# A minibinder against the toxin HigB-2

A tryptophan projects from a helix of the Pirellulaceae toxin HigB-2, one turn away from a methionine. Together with nearby nonpolar and acidic side chains, they form the site covered by the 92-residue helical minibinder examined here.

Target sequence, possibly a single domain of the toxin: MDGDELLYFVYLDEFQDDWKSIYSDDSDELSLWALEMLIMSDPEGPPIVAGTGGLRKVRFAIAESDQGKSGGVRVCYAYFAEYHIILMMMAYPKNRKDNLSANDKAGIKKYLAITEKWLEQKSRRKPRG

Starting binder sequence: MEEYIDKVIKILSKFLEKNGPSGYPEALKALQKVLEKIRDDEEDDYTEEEKKKRVFRAVRFFLYRIFRKNGVEDDEEIEELIEEGLELIEKN

Computed backbone of the complex, before any changes:
């Protein structure tokens, strides 16, 4: 209970574009906040997608229109536990299913490895807290 | 878990009435839906105690954002407010 650190959310441009395409008005700030709370509650709960080196998918639906229309939203993120960072990478409605190709997974894996190395360098120079 | 979530929401509602911004009711509704999702998690691996830990982490983040976003700039003051809210939940 005590001592759990807050996670810092970093949003890729692709995620922000995806989110705006799904939630087309400014009231969706509460939806994003709810997503963050859900991920924060257990960032390691969703299993890592094989071949990606750290991508996780979570199902998200808090508005009844989301459930009635598309059955919810899938959100892909990576969790860098040692650095207390959540990288929000993409989002899509459940019925707009895009299976990740082997090339997509390899690219994600490379990107996450580079990102983790960058985070390691930053943490040695400055505490992030 | 349903009684625990009801208790948490009631305690937070009272706490935010005294200490929170005018927009807290909509934010609290969003939190409540998150807590209900944690309650209804279909994974057999989560014990009731583990679900309560998830709730605690969600509430901590909720309190941080609600005070930070609404003009409390002093990190120490935010931490004191968070601790006060969480202590009320744990006390009951």
């Amino acid at each position: 209970m005590d001592g759990d650190e807050l996670l810092y959310f970093v949003y890729l441009d692709e995620f922000q574009d995806d989110w705006k395409s799904i939630y087309s008005d400014d009231s969706d700030e509460l939806s994003l906040w709810a997503l963050e709370m859900l991920i924060m509650s257990d960032p390691e709960g969703p299993p890592i997608v094989a071949g990606t080196g750290g991508l996780r998918k979570v199902r998200f639906a808090i508005a009844e229109s989301d459930q009635g229309k598309s059955g919810g939203v899938r959100v892909c993120y990576a969790y860098f536990a040692e650095y207390h960072i959540i990288l929000m990478m993409m989002a899509y409605p459940k019925n707009r299913k895009d299976n990740l190709s082997a090339n997509d997974k390899a690219g994600i894996k490379k990107y996450l490895a580079i990102t983790e190395k960058w985070l390691e360098q930053k943490s040695r120079r400055k505490p992030r807290g | 878990m349903e009684e625990y979530i009801d208790k948490v929401i009631k305690i937070l509602s009272k706490f935010l009435e005294k200490n929170g911004p005018s927009g807290y009711p909509e934010a609290l509704k969003a939190l409540q839906k998150v807590l209900e999702k944690i309650r209804d998690d279909e994974e057999d691996d989560y014990t009731e105690e583990e679900k309560k830990k998830r709730v605690f982490r969600a509430v901590r983040f909720f309190l941080y954002r609600i005070f930070r976003k609404n003009g409390v700039e002093d990190d120490e003051e935010i931490e004191e407010l968070i601790e006060e809210g969480l202590e009320l939940i744990e006390k009951n």

All structures and binding effects described here are computational predictions and may be mistaken.

In the starting model, the binder's second and third helices lie against the target helix that carries W33 and M37. Binder A27, F62, R65 and I66 surround the tryptophan, while binder L31, V34, F61 and F62 meet the methionine. Each mutant is built on, and compared with, the best design so far, called the template. Mutations always refer to the binder.

## The face over the target helix

F61W, in the third helix, leaves computed binding about the same. The phenylalanine rests against target F9, E36, M37 and M40. Tryptophan keeps these partners and adds a hydrogen bond to E36, while binder A58 settles against M37. The patch seems to accept either aromatic ring, with no evident reward for the added bond, and the starting design remains the template.

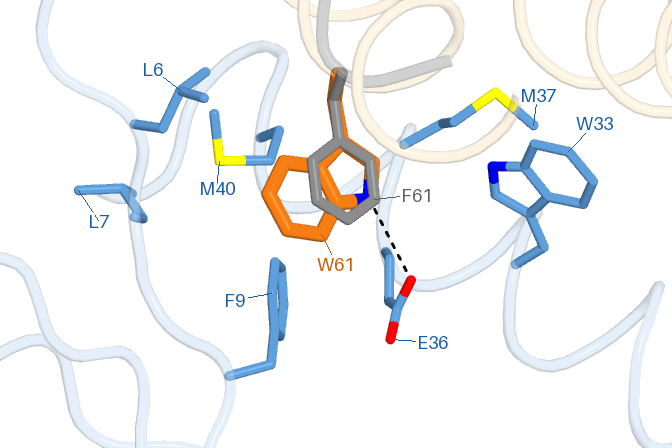
F61W near target F9, E36, M37 and M40, with the old side chain in gray, the new one in orange and target residues in blue. The close-ups each come from a single predicted structure, whose polar contacts are dashed; the text counts only contacts that most of the models share.

The triple mutant A30G, R54M, R65K is a poorer predicted binder and is set aside. In the second helix, position 30 only grazes the target, and glycine gives up a faint touch with target L30. In the third helix, M54 stays against target S41 and D42 but lacks the arginine's hydrogen bond to S41, whereas K65 preserves both the contact with W33 and the salt bridge to E36. The lost bond or glycine's low helix propensity could contribute, but the effects cannot be separated.

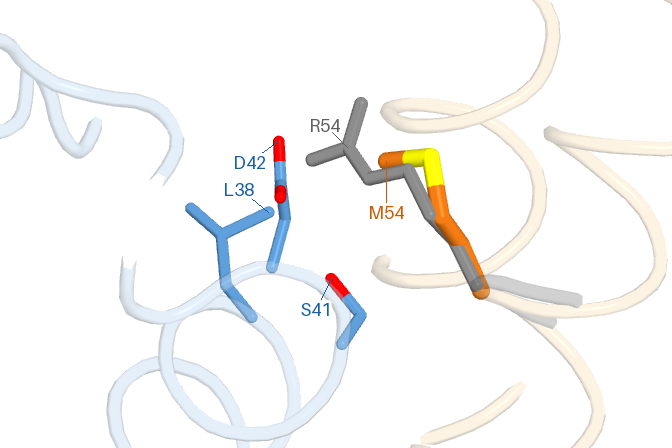
R54M beside target L38, S41 and D42.

## The connecting loop and the periphery

D44R, in the loop between the second and third helices, is predicted to stabilize the complex. The aspartate has no lasting partner, whereas arginine lies against target G45 and hydrogen-bonds to its backbone. Neighboring binder E43 also gains a salt bridge to target R59. A longer reach and less negative charge near an acidic stretch of the target may both help. This mutant becomes the template.

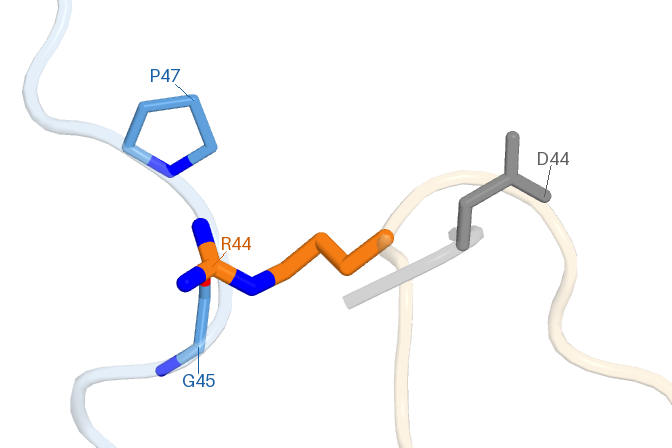
D44R near target G45 and P47, with the old binder laid onto the new pose.

With K69Y, at the far end of the third helix, the ranking holds steady. A salt bridge to target E29 is exchanged for aromatic contact with W33. Binder I66 loses its own contact with W33, and R44 loses its backbone hydrogen bond. The gains and losses may offset one another, and lysine is retained.

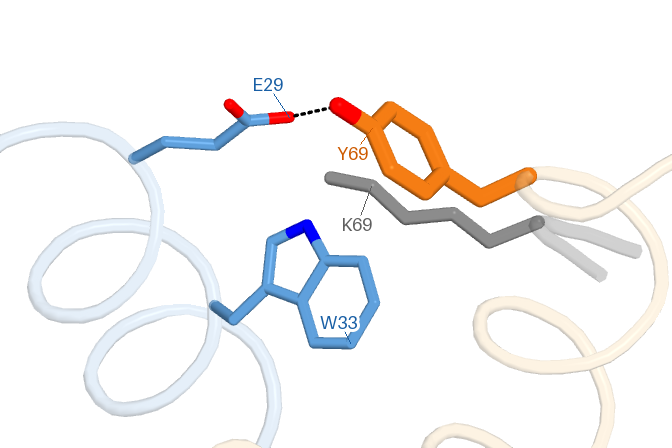
K69Y with target E29 and W33.

E83K makes no appreciable difference to computed binding and is not kept. Neither side chain at this fourth-helix position has a persistent target contact, which probably explains why reversing the charge matters so little.

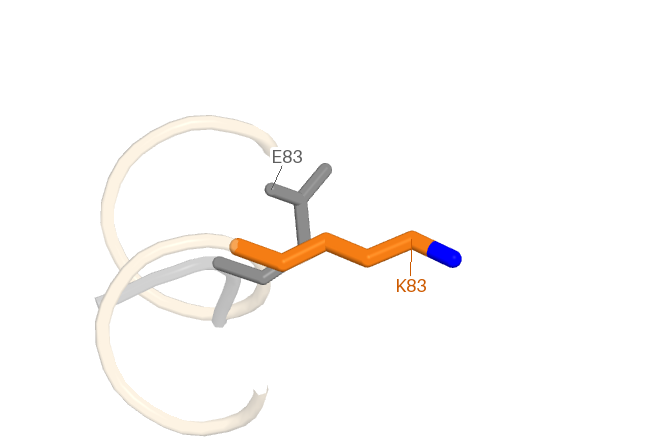
E83K, with no target residue close enough to be drawn.

## The third helix and its surroundings

The modelled interface deteriorates when A58M, R60P and I66V are combined in the third helix. Methionine presses against target M37, which alanine only brushes, and valine keeps the isoleucine's contact with W33. Proline loses the arginine's contact with target D4. Elsewhere, binder L31 parts from M37, and R44 and R57 lose their hydrogen bonds to the target backbone. Proline disrupts helices and is a plausible cause, though crowding at position 58 is another. None of the three is carried forward.

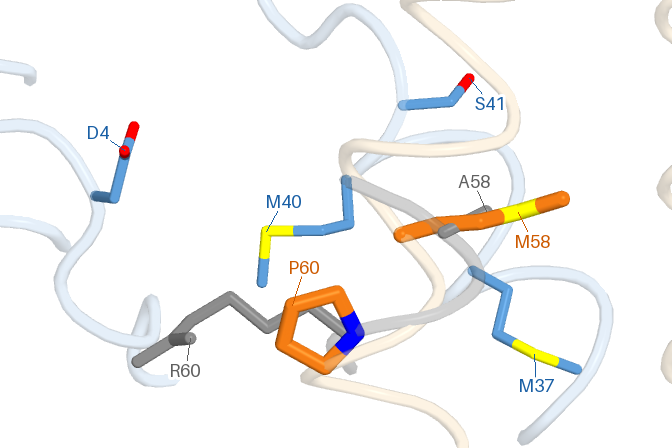
A58M and R60P with target D4, M37, M40 and S41.

E26K, Y46H and F56Y together rank level with the template, which stays in place. K26, in the second helix, makes fuller contact with target L30. In the loop, H46 lacks the tyrosine's hydrogen bond to target D42, and in the third helix Y56 loses the phenylalanine's contact with target M1. Binder K33 gains a salt bridge to target E64, while the R44 hydrogen bond disappears. These peripheral exchanges may be individually minor or may cancel out.

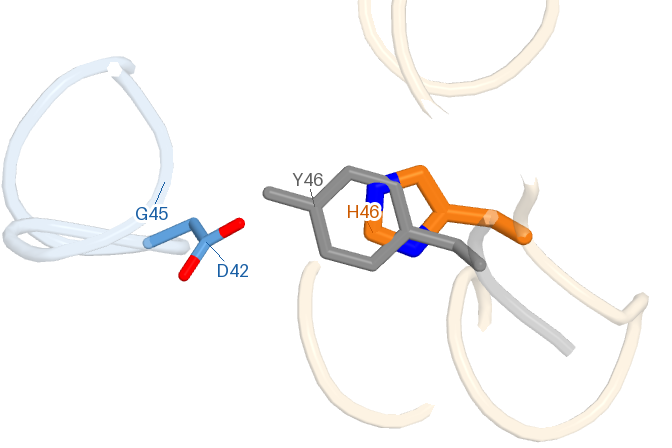
Y46H near target D42 and G45.

R57Y, in the third helix, neither raises nor lowers computed binding noticeably. Arginine lies against target S41 and hydrogen-bonds to its backbone, whereas tyrosine only skims M40 and S41. The R44 hydrogen bond is lost too, suggesting that neither bond is essential. The template is unchanged.

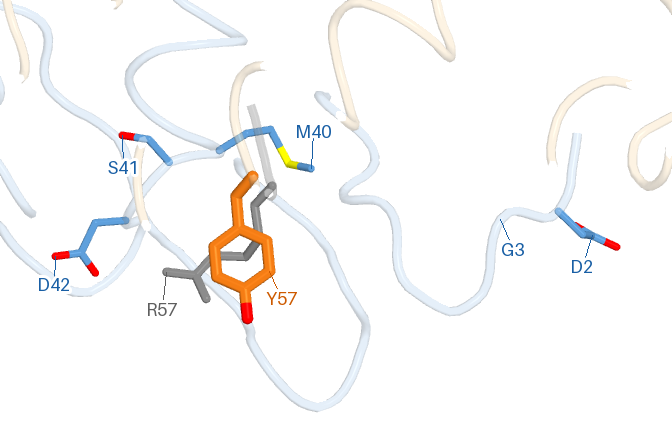
R57Y near target M40, S41 and D42.

R54N, a turn earlier, is a comparable predicted binder and is not adopted. The shorter asparagine still meets target S41 but loses the hydrogen bond to it and the contact with D42. Since that bond appears dispensable here, its loss is an unconvincing explanation for the decline of the earlier mutant containing R54M.

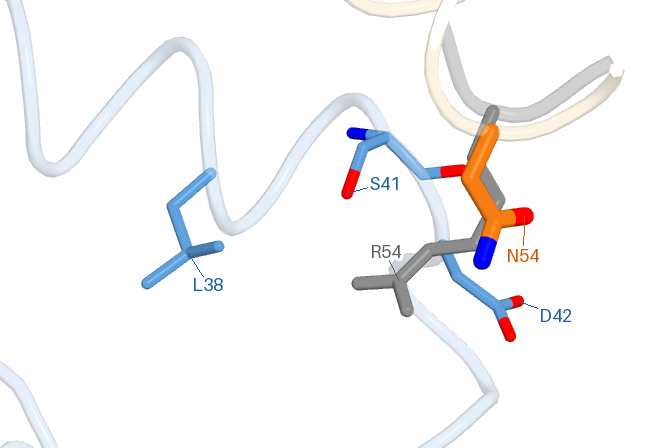
R54N beside target L38, S41 and D42.

R57G leaves the ranking essentially where it is. Glycine retains only glancing contact with target M40 and S41. The backbone hydrogen bonds from binder positions 57 and 44 vanish, and I66 leaves target W33 as A58 closes on M37. With both a large ring and no side chain tolerated, position 57 seems to contribute little in this template, which keeps its arginine.

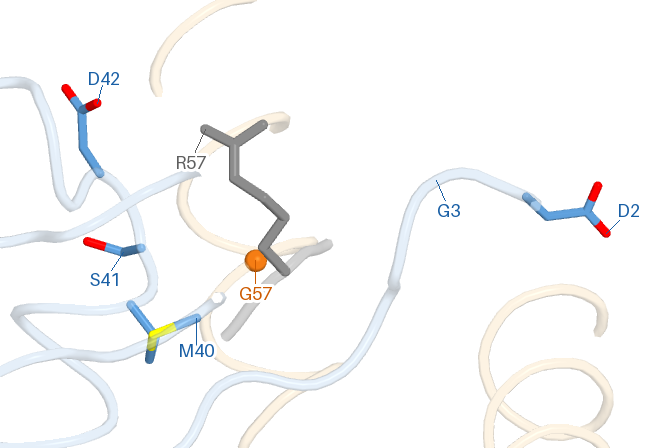
R57G near target M40, S41 and D42.

A58D, at the next position, is predicted to destabilize the complex severely and is rejected. The alanine sits just within reach of target M37 and S41. The aspartate mutant cannot be placed reliably on the target, so its contacts are unknown. A likely explanation is that a carboxylate, which is costly to strip of water, is forced into a tight and largely nonpolar space.

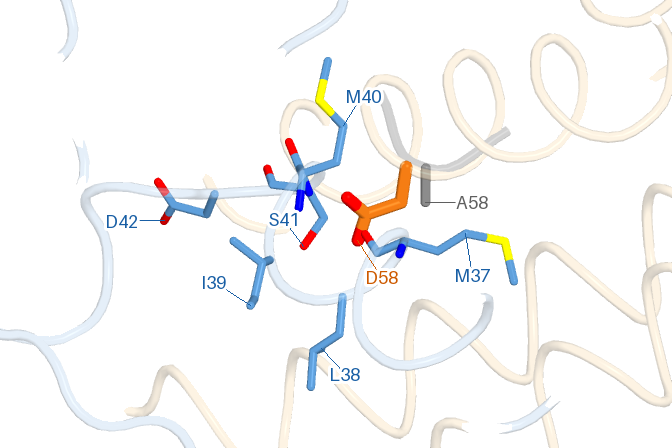
A58D near target M37, L38, M40 and S41, with the mutant laid onto the earlier design's pose.

## The loop and the contacts near the target's N terminus

Computed binding is essentially unaltered by E43D in the loop. Aspartate keeps the glutamate's salt bridge to target R59, so the pairing apparently tolerates a shorter side chain. The template retains glutamate.

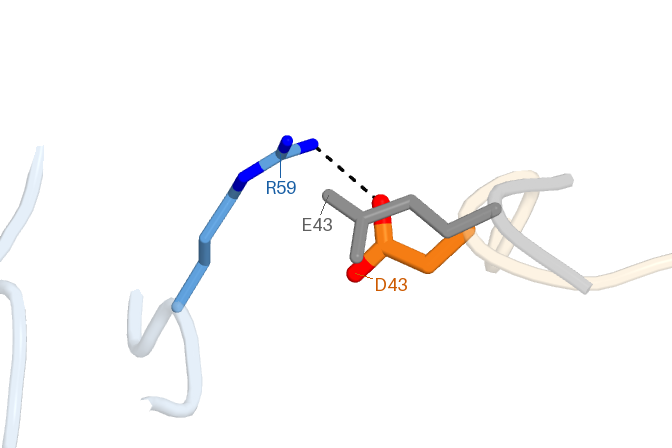
E43D with target R59.

Y64N, in the third helix, also ranks alongside the template without replacing it. Both side chains touch target L6, suggesting that this contact does not require an aromatic ring.

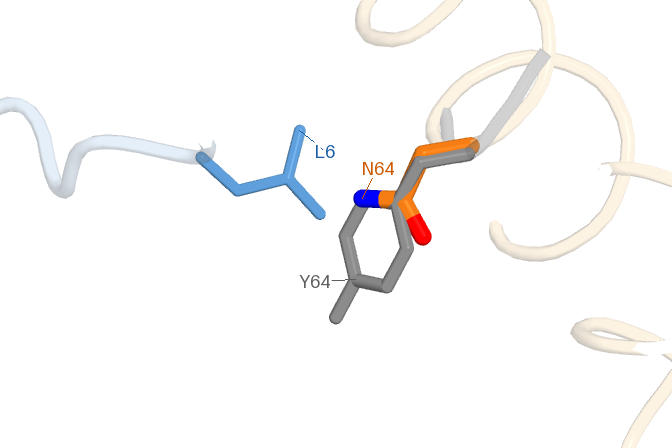
Y64N beside target L6.

F56M has little predicted effect and is left behind. Methionine fails to maintain the phenylalanine's contact with target M1. Chain ends are often mobile, which may be why touching this one is worth little.

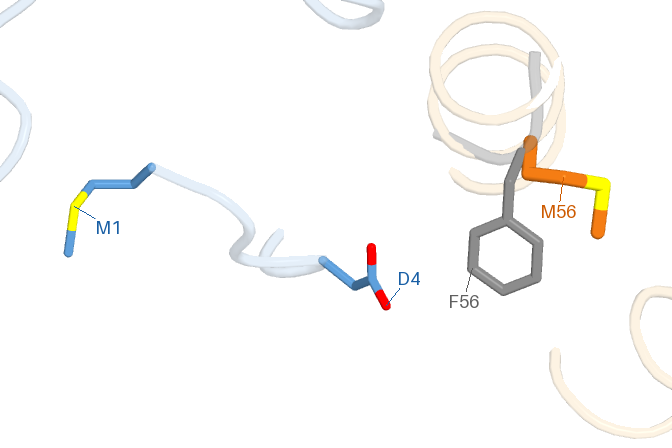
F56M near target M1 and D4.

Computed binding goes down for the combination R44Y, F56Y, F61D, which is discarded. In the loop, tyrosine trades the arginine's interactions with target G45 for contact with P46 and P47, and the salt bridge from binder E43 to R59 is lost. Y56 again has no steady partner. In this template F61 touches target L6, F9, E36, M37 and M40, but aspartate reaches only M40. Replacing a well-packed ring with an acid near E36 is a likely source of the decline, although the same mutant also removes the favorable R44.

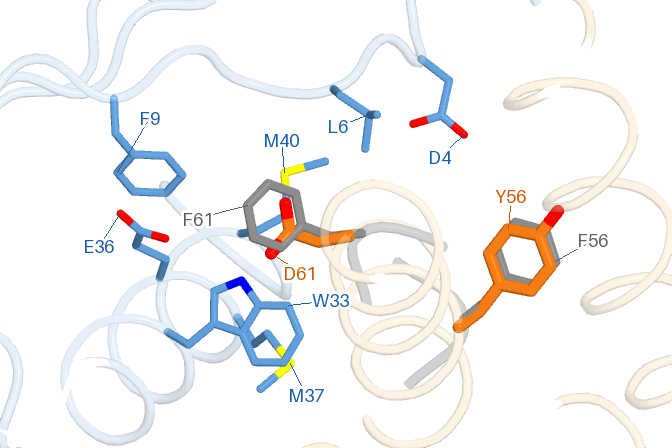
F61D and F56Y with target L6, F9, E36, M37 and M40.

E90Q, near the end of the fourth helix, leaves the modelled interface no better or worse. The glutamate touches target M1 in the starting model, but neither it nor glutamine has a steady contact in the present background. Removing the charge appears immaterial, and the mutation is not kept.

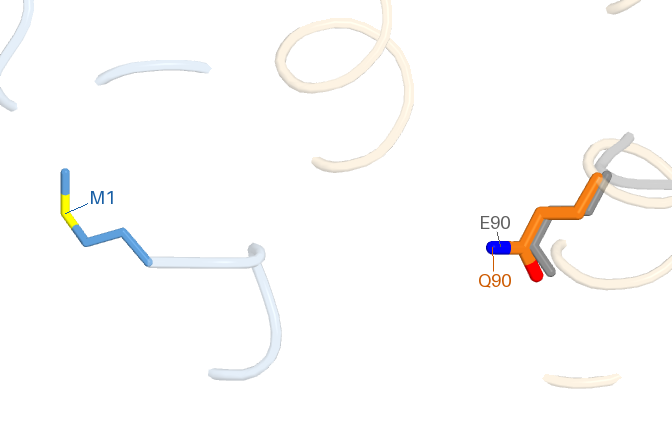
E90Q near target M1.

## The edge facing the target strands

E43K, in the loop, ranks about equally with the template, which is retained. The salt bridge to target R59 gives way to a marginal contact. Tolerance of a reversed charge suggests that this ion pair adds little, and that it is probably not the main reason for the predicted gain from D44R.

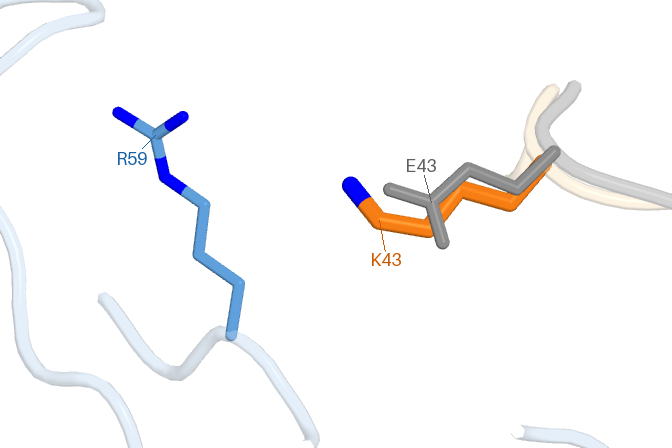
E43K with target R59.

The combination K37Q, D41E, R57Y is a better predicted binder and becomes the template. In the second helix, K37 touches only target L38. Glutamine keeps that contact, reaches I62 and hydrogen-bonds to the backbone of target R59 and A61. Loop position 41 has no steady partner as either acid, and Y57 rests against target S41 without the arginine's hydrogen bond. Binder E43 switches its salt bridge from R59 to target R74, and R44 loses its bond to G45.

Glutamine can both donate and accept hydrogen bonds, which suits the exposed backbone at the end of a strand. Because R57Y alone has little effect, K37Q is the most plausible contributor, but no mutant isolates it.

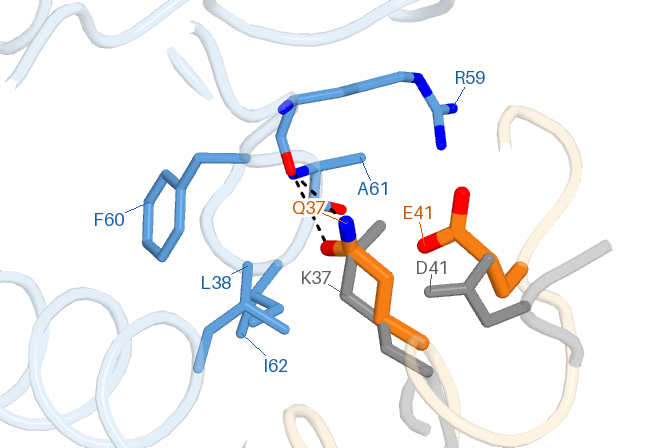
K37Q and D41E with target L38, R59, F60, A61 and I62.

## The resulting complex

The last template is the best design overall. It carries K37Q, D41E, D44R and R57Y, ranks far better than the starting design, and has a confidently predicted interface.

Final binder sequence: MEEYIDKVIKILSKFLEKNGPSGYPEALKALQKVLEQIRDEEERDYTEEEKKKRVFYAVRFFLYRIFRKNGVEDDEEIEELIEEGLELIEKN

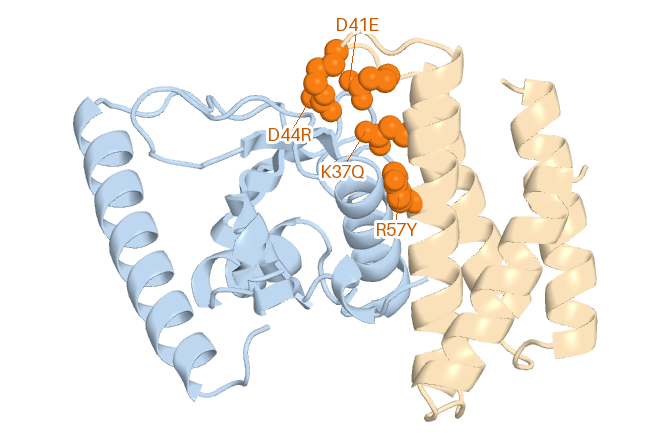
The whole final complex, with the target in pale blue, the binder in pale orange and side chains that differ from the start as orange spheres.

## What the predictions favor

The predictions favor a nonpolar face over the target helix. Binder A27 meets target W33, while L31, V34 and F62 gather around target M37. An aromatic residue at binder position 61, either phenylalanine or tryptophan, covers target F9, M37 and M40. Beside this core, binder R65 and K69 lie against W33 and pair with target E36 and E29, although the latter salt bridge is replaceable.

Toward the target strands and loop, the preferred design has glutamine at binder position 37, bonded to the backbone of target R59 and A61. It also has arginine rather than aspartate at position 44, near target G45 and P46. Binder positions 43, 54, 56, 57, 64, 83 and 90 tolerate the single substitutions tried, so a visible salt bridge or hydrogen bond does not necessarily improve predicted binding.

The clearest thing to avoid is aspartate at binder position 58, where the small, nonpolar alanine is the safest choice. On the weaker evidence of combined mutants, the predictions also argue against an acid at position 61 and against helix-destabilizing residues such as proline at 60 or glycine at 30.